# Design review: a minibinder for the Nioella CAP domain-containing protein

The target is the CAP domain-containing protein from Nioella.

Target sequence: MRFQIVSLLAAALMTAGCMGSTTAPSATRAVPVSAPLGSHGGVVAMLNQQRSSAGLAPVSRSQQLDRVAMTHAQDQMQGGFFGHRGSNGSNVHARMQMAGYDACLSAENIAMGQTSEAAVMGDWMASSGHRANILHPRAEQVGFARAGEHWVMVLARPC

Starting binder: MWRVRVPALAAGFTGYEDPERQREWERKAEEGRALLRRLLREAGFSEEAMRGIFIDPEDGTVFFRDEEHAERFARFIERWERRQ

Backbone model:
């Protein structure tokens, strides 16, 4: 019998905000420049860095899978639960089908409480089951979302 | 948030490619949640306190919002494991 005595982790360190003296100019409001599409960094870039280091092909982000991830993150937040089963009894595969994604491979990582994408990626990579999803050799696409304290990443291969 | 890992509660990891393995995993995950609720009651947690306690069924990690609660449960689990 393997019982792991788990060290209690302290609460995440709060970053001390620097109180900069920033007087916003009152001039003409800047017209937002539309960001070009592409890899913006963040969690998908970190995921593909991990996959590259393991000799794996990168995955691409899917809007359908982002919606799958967001729906489940919102369900957990609104329902006050943490788990792979949705409030309607669905698993991640069923949620992909509901979103119109016909998956031949589906996997899901969930997390709760981290305050940054780097922290949640670090925790997932430190957990063998979660890491196996991120490094799945047949995964081709990814979706990712956060709602409140809930983080959801889904990985899939379309049929 | 604080974590206590309890391997006895884990359902383990499964791929979602095989519906029968998925159903078996879901049953084991529900058994782990039921055992967690029993252990929390034995450790003296109120039903109200338990509503803020969650489990990751893949590896049996139990999440607490209160450090004292996590430490109390960790001490209880250490004793409970020795009796198994």
């Amino acid at each position: 019998m393997r019982f792991q005595i788990v060290s209690l982790l302290a609460a995440a360190l709060m970053t001390a905000g620097c109180m900069g003296s920033t007087t916003a100019p009152s001039a003409t409001r800047a017209v937002p420049v539309s960001a070009p599409l592409g890899s913006h960094g963040g969690v998908v870039a970190m995921l593909n860095q991990q996959r590259s280091s393991a000799g794996l092909a990168p995955v691409s982000r899917s809007q359908q899978l982002d919606r799958v991830a967001m729906t489940h993150a919102q369900d957990q937040m609104q329902g006050g639960f943490f788990g792979h089963r949705g409030s309607n009894g669905s698993n991640v595969h069923a949620r992909m089908q509901m979103a119109g994604y016909d998956a031949c491979l589906s996997a899901e990582n969930i997390a709760m409480g981290q305050t940054s994408e780097a922290a949640v990626m670090g925790d997932w990579m430190a957990s063998s089951g979660h890491r196996a999803n991120i490094l799945h050799p047949r995964a081709e696409q990814v979706g990712f979302a956060r709602a409140g304290e809930h983080w959801v990443m889904v990985l899939a291969r379309p049929c | 948030m604080w974590r206590v890992r309890v391997p006895a509660l884990a359902a383990g990891f499964t791929g979602y490619e095989d519906p029968e393995r998925q159903r078996e995993w879901e049953r084991k995950a529900e058994e782990g949640r039921a055992l967690l609720r029993r252990l929390l009651r034995e450790a003296g947690f109120s039903e109200e306190a338990m509503r803020g306690i969650f489990i990751d069924p893949e590896d049996g990690t139990v999440f607490f919002r209160d450090e004292e609660h996590a430490e109390r449960f960790a001490r209880f689990i250490e004793r409970w494991e020795r009796r198994q």

All structures and binding effects here are computed predictions, and none has been tested by experiment.

## Round 1: alanine for Trp2, leucine for Val6

Predicted affinity with alanine in place of Trp2 and leucine in place of Val6: reduced. Neither Trp2, in the first strand, nor Val6, in a loop, holds a steady target contact, and the variant cannot be placed reliably, so contacts do not explain the loss. The starting binder remains the template.

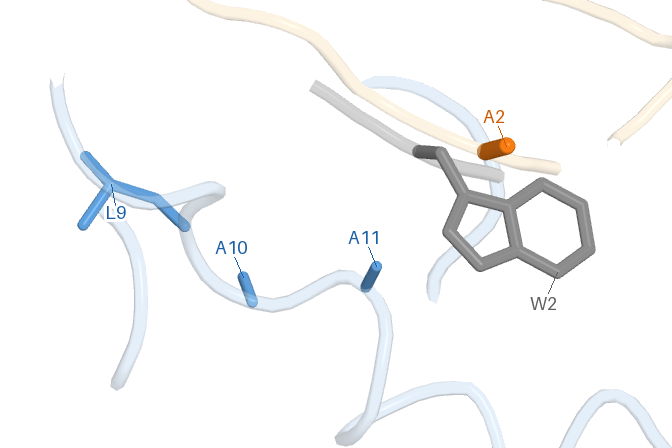
Alanine replacing Trp2, with the old side chain gray, the new one orange and target Leu9, Ala10 and Ala11 blue. In every panel, a dashed line is a polar contact in that particular model; the text counts only contacts that most of the models share.

## Round 2: leucine for Arg5, valine for Phe63

The predicted verdict on leucine in place of Arg5 and valine in place of Phe63: an equivalent binder. Position 5 has no stable partner either way. In the third strand, the shorter valine gives up contact with target Phe82 and Met112, at no evident net cost. Neither change is kept.

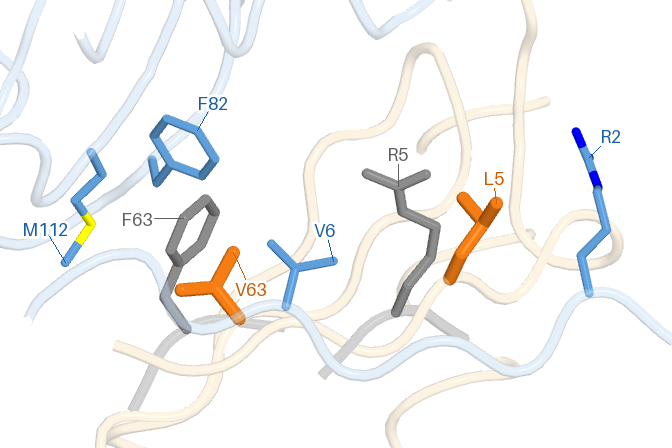
Leucine replacing Arg5 and valine replacing Phe63, with target Arg2, Val6, Phe82 and Met112.

## Round 3: leucine for Glu81

The form with leucine in place of Glu81 is predicted to grip the target about as tightly. Neither side chain engages the target consistently from this third-helix position, and the template stands.

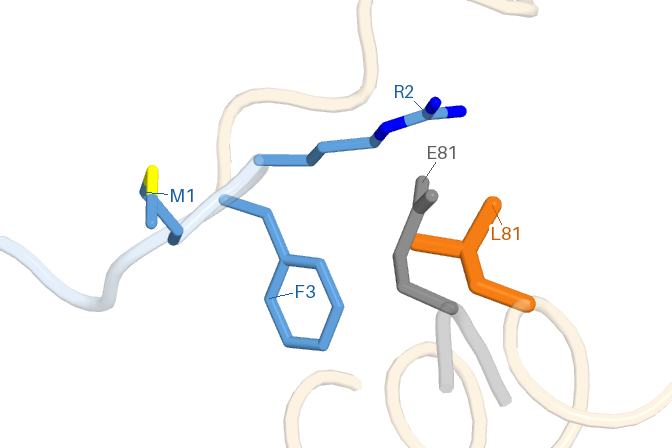
Leucine replacing Glu81, with target Met1, Arg2 and Phe3.

## Round 4: asparagine for Phe13

Asparagine in place of Phe13 improves predicted binding. This loop phenylalanine lies against target Gly129 and Asn133, whereas asparagine keeps only Gly129. A smaller, polar side chain may suit this partly polar surface better than an aromatic ring. The variant becomes the template.

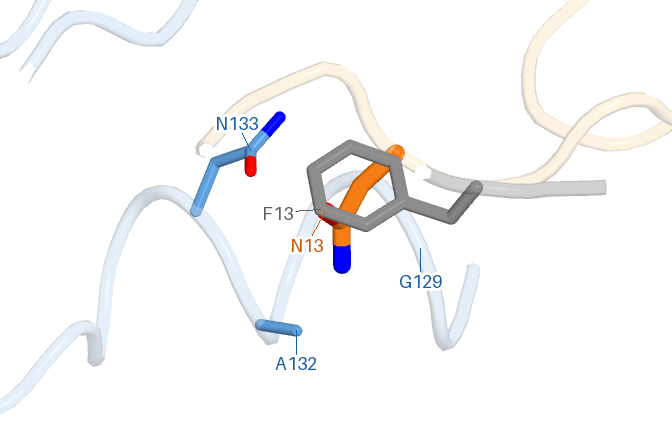
Asparagine replacing Phe13, with target Gly129, Ala132 and Asn133.

## Round 5: tyrosine for Asp59

Consider tyrosine in place of Asp59, which is expected to worsen binding greatly. The loop aspartate hydrogen-bonds to target Ser127, and the variant has no dependable bound arrangement. A bulky ring probably cannot reproduce the short carboxylate's bond. Asp59 stays.

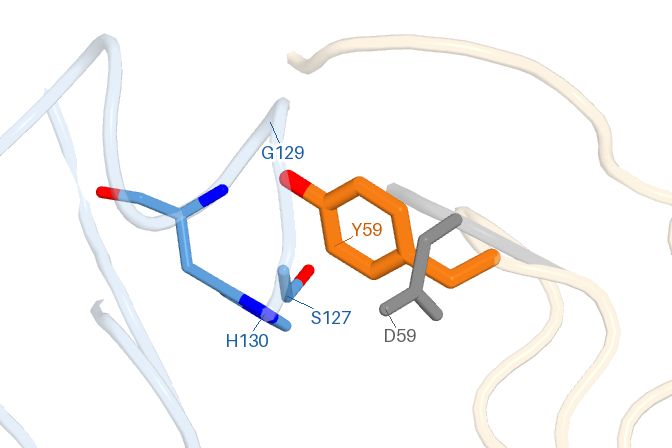
Tyrosine replacing Asp59, with target Ser127, Gly129 and His130.

## Round 6: tyrosine for Asp59, asparagine for Glu78

With tyrosine in place of Asp59 and asparagine in place of Glu78, modeled binding appears sharply diminished. In the template, third-helix Glu78 hydrogen-bonds to the backbone of target Ser26. The variant's placement is again uncertain, and tyrosine alone could account for the loss. Both changes are dropped.

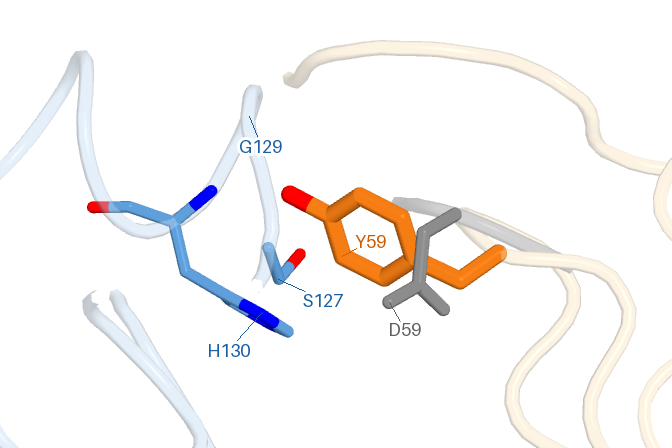
Tyrosine replacing Asp59 in the double variant, with target Ser127, Gly129 and His130.

## Round 7: glutamine for Gly15

Predicted affinity with glutamine in place of Gly15: reduced. Glycine has no steady partner, while glutamine hydrogen-bonds to target Asn133 and His136 and rests against the latter. Added contacts do not explain a loss, though fitting a long side chain may strain the loop. The template is unchanged.

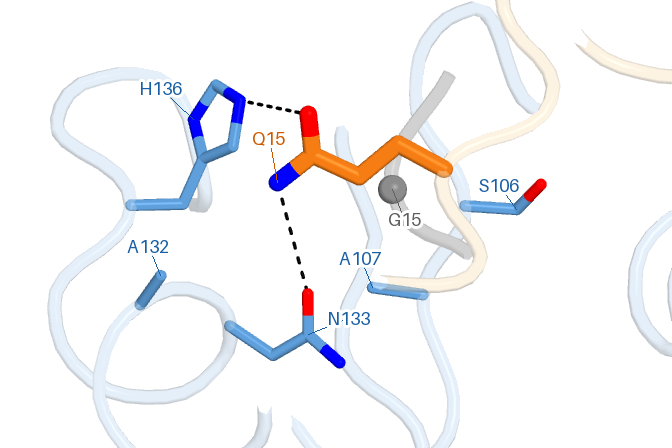
Glutamine replacing Gly15, with target Ala132, Asn133 and His136.

## Round 8: isoleucine for Thr14, leucine for Glu58

The computed verdict on isoleucine in place of Thr14 and leucine in place of Glu58, both in loops: an equivalent binder. Position 14 only grazes the target either way. Position 58 trades hydrogen bonds to target His130 and Asn133 for nonpolar contact with Gly129 and His130, possibly an even exchange. Neither change carries forward.

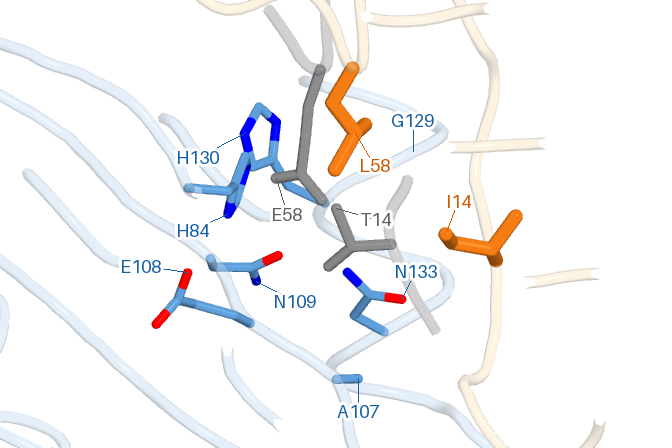
Leucine replacing Glu58 and isoleucine replacing Thr14, with target His84, Gly129, His130 and Asn133.

## Round 9: glutamine for Glu26, tryptophan for Glu71

The form with glutamine in place of Glu26 and tryptophan in place of Glu71 is predicted to grip less tightly. Position 26, in the first helix, moves its faint contact from target Asn91 to Arg85. Position 71, in the third, gains contact with target Ala30. Neither clearly explains the loss, and the template stands.

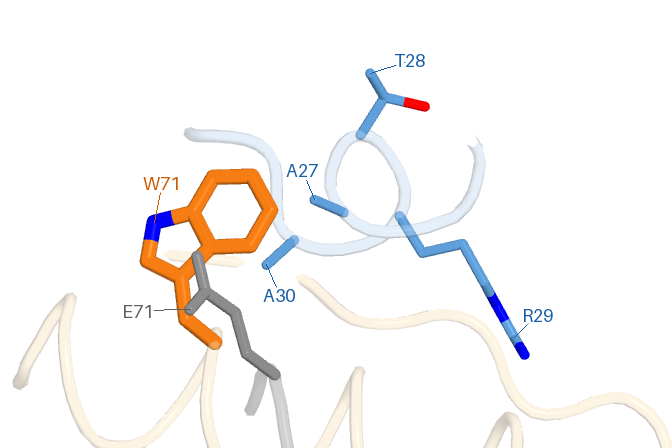
Tryptophan replacing Glu71, with target Ala27, Thr28, Arg29 and Ala30.

## Round 10: glutamate for Arg3, methionine for Val4

Glutamate in place of Arg3, with methionine in place of Val4, greatly weakens predicted binding. In the first strand, Arg3 makes a salt bridge to target Asp123 and a backbone hydrogen bond to target Val31, while Val4 brushes target Ile5. The variant cannot be positioned confidently. Repulsion from Asp123 is plausible but not isolated, and both changes are discarded.

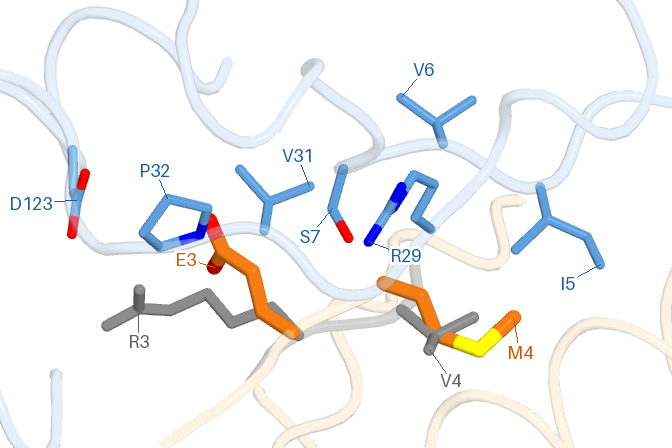
Glutamate replacing Arg3 and methionine replacing Val4, overlaid on the earlier pose, with target Ile5, Val31 and Asp123.

## Round 11: arginine for Glu17

Consider arginine in place of Glu17, which is expected to worsen binding severely. The loop glutamate lies against target Leu105 and pairs with target Arg138. Arginine instead meets target His93 and Cys104, the binder shifts, and its Glu58 loses target His130. Charge reversal probably costs more than new contacts with target Ser106 and Asn91 return. Glu17 stays.

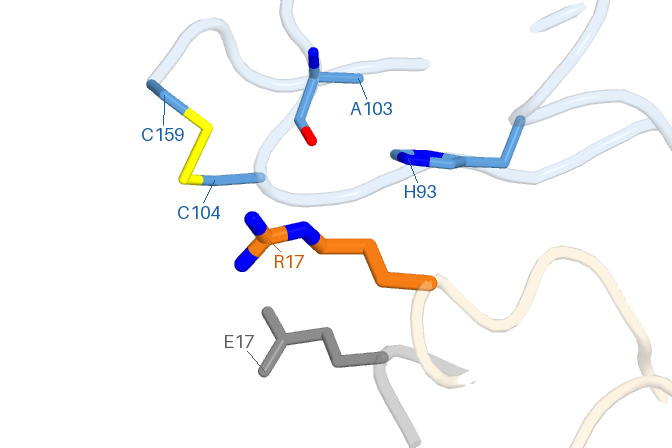
Arginine replacing Glu17, with the old binder overlaid on the new pose and target His93 and Cys104 shown.

## Round 12: leucine for Glu81

With leucine in place of Glu81, now on the Asn13 template, modeled binding appears unaffected. Again neither residue has a lasting target contact, and glutamate is retained.

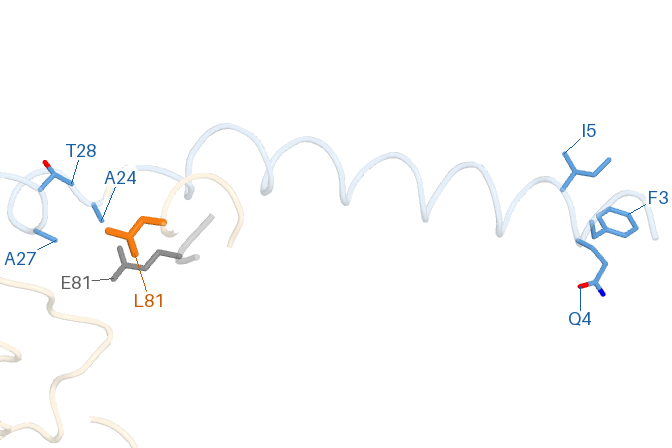
Leucine replacing Glu81, with target Phe3, Gln4, Ile5 and Ala27.

## Round 13: leucine for Arg3, glutamine for Asp56

Predicted affinity with leucine in place of Arg3 and glutamine in place of Asp56: reduced. Leucine touches target Phe3 but forfeits the salt bridge to target Asp123. In the second strand, glutamine contacts target Phe82 and His130 without aspartate's hydrogen bond to the histidine, and the binder shifts. Either polar loss could matter, and neither change is kept.

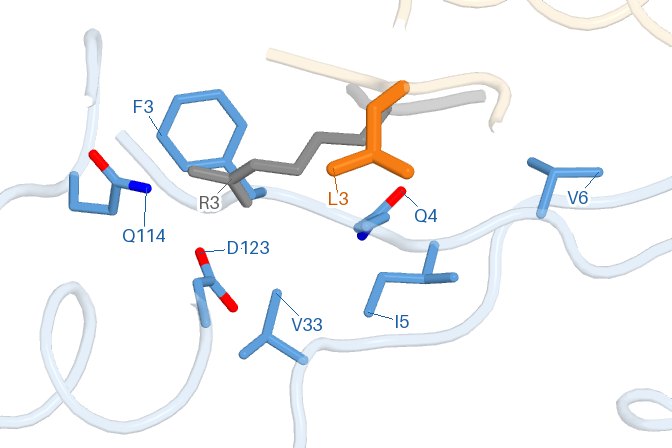
Leucine replacing Arg3, with target Phe3, Gln114 and Asp123.

## Round 14: alanine for Gly15, isoleucine for Glu58

The predicted verdict on alanine in place of Gly15 and isoleucine in place of Glu58: a much improved binder. Alanine's methyl group adds contact with target His136. Isoleucine gives up glutamate's hydrogen bonds and lies across target His84, Gly129 and His130. Binder Asn13 now reaches target Ala132, Thr14 hydrogen-bonds to target Asn133, and Tyr16 pairs backbones with target Ser106.

Alanine may seat the loop where glutamine is too long, and isoleucine may free target Asn133 for Thr14, whose hydroxyl the round 8 variant lacks. Neither change is tested alone, and both enter the template.

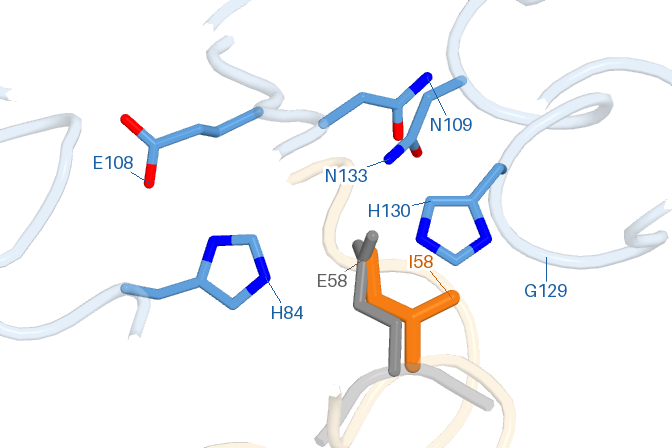
Isoleucine replacing Glu58, with target His84, Gly129, His130 and Asn133.

## Round 15: aspartate for Glu26, arginine for Glu78

The form with aspartate in place of Glu26 and arginine in place of Glu78 is predicted to grip about as tightly. The shorter acid preserves this template's hydrogen bond to target Asn91, and position 78 has no steady partner with either charge. The template stands.

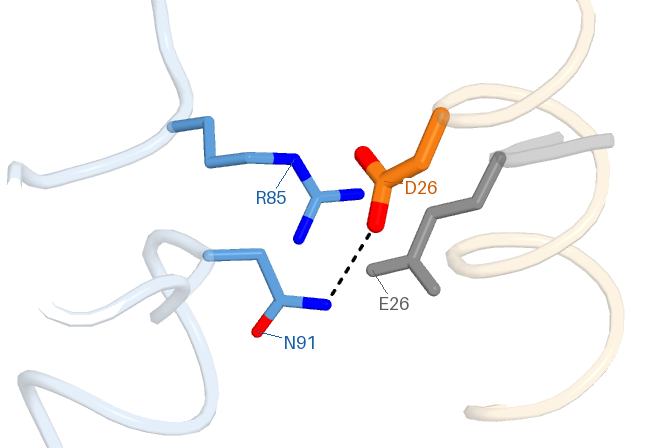
Aspartate replacing Glu26, with target Arg85 and Asn91.

## Round 16: threonine for Pro57, leucine for Phe63

Threonine in place of Pro57, with leucine in place of Phe63, improves predicted binding. The loop proline rests against target His84, which threonine only skims, while leucine maintains contact with target Phe82. Binder Glu30 gains a salt bridge to target Arg85, perhaps through a small local adjustment. The contributions cannot be separated, and both changes join the template.

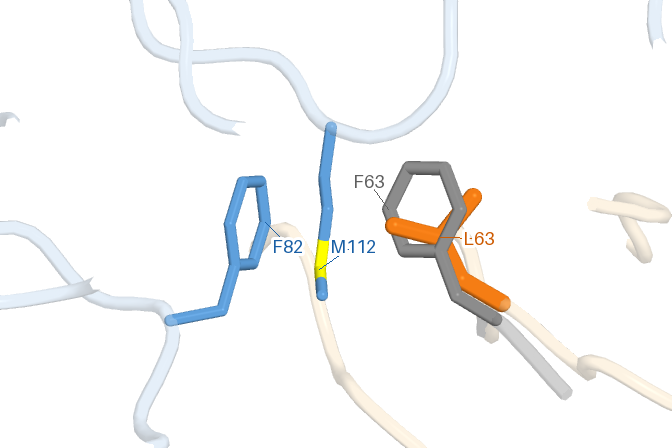
Leucine replacing Phe63, with target Phe82 and Met112.

## Round 17: leucine for Trp2, histidine for Gln22

Consider leucine in place of Trp2 with histidine in place of Gln22, a pair that tends to leave predicted binding alone. Position 2 remains unengaged. In the first helix, histidine turns a glancing contact with target Asn91 into packing and a hydrogen bond. However, the binder shifts and loses its salt bridges to target Asp123 and Arg85, possibly offsetting that gain. Neither change is kept.

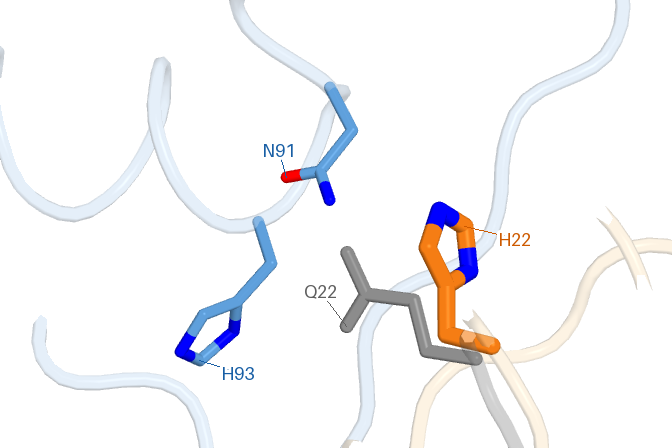
Histidine replacing Gln22, with target Asn91 and His93.

## The resulting design and the target's preferences

The best design is the round 16 template, which carries Asn13, Ala15, Thr57, Ile58 and Leu63 and is predicted to bind far better than the start.

Final binder: MWRVRVPALAAGNTAYEDPERQREWERKAEEGRALLRRLLREAGFSEEAMRGIFIDTIDGTVLFRDEEHAERFARFIERWERRQ

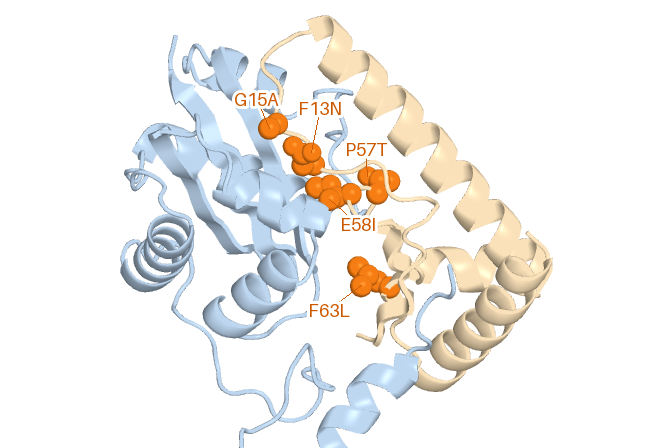
The final complex, with the target pale blue, the binder pale orange and side chains that differ from the start as orange spheres.

The predictions favor complementary charges: binder Glu17 against target Arg138 and Arg157, Arg3 against target Asp123, Glu30 against target Arg85, and Arg65 against target Glu149. They also favor short acids at binder positions 56 and 59, hydrogen-bonding to target His130 and Ser127. Single changes support Glu17 and Asp59 most directly.

For packing, the models favor binder Phe54 against target Phe82 and Met112, with a nonpolar residue at 63 that need not be aromatic. They prefer isoleucine at 58 together with a compact Asn13, Thr14 and Ala15 loop along target Gly129 to His136. They disfavor bulky side chains at binder positions 13, 15 and 59, and charge reversal at 17 and probably at 3.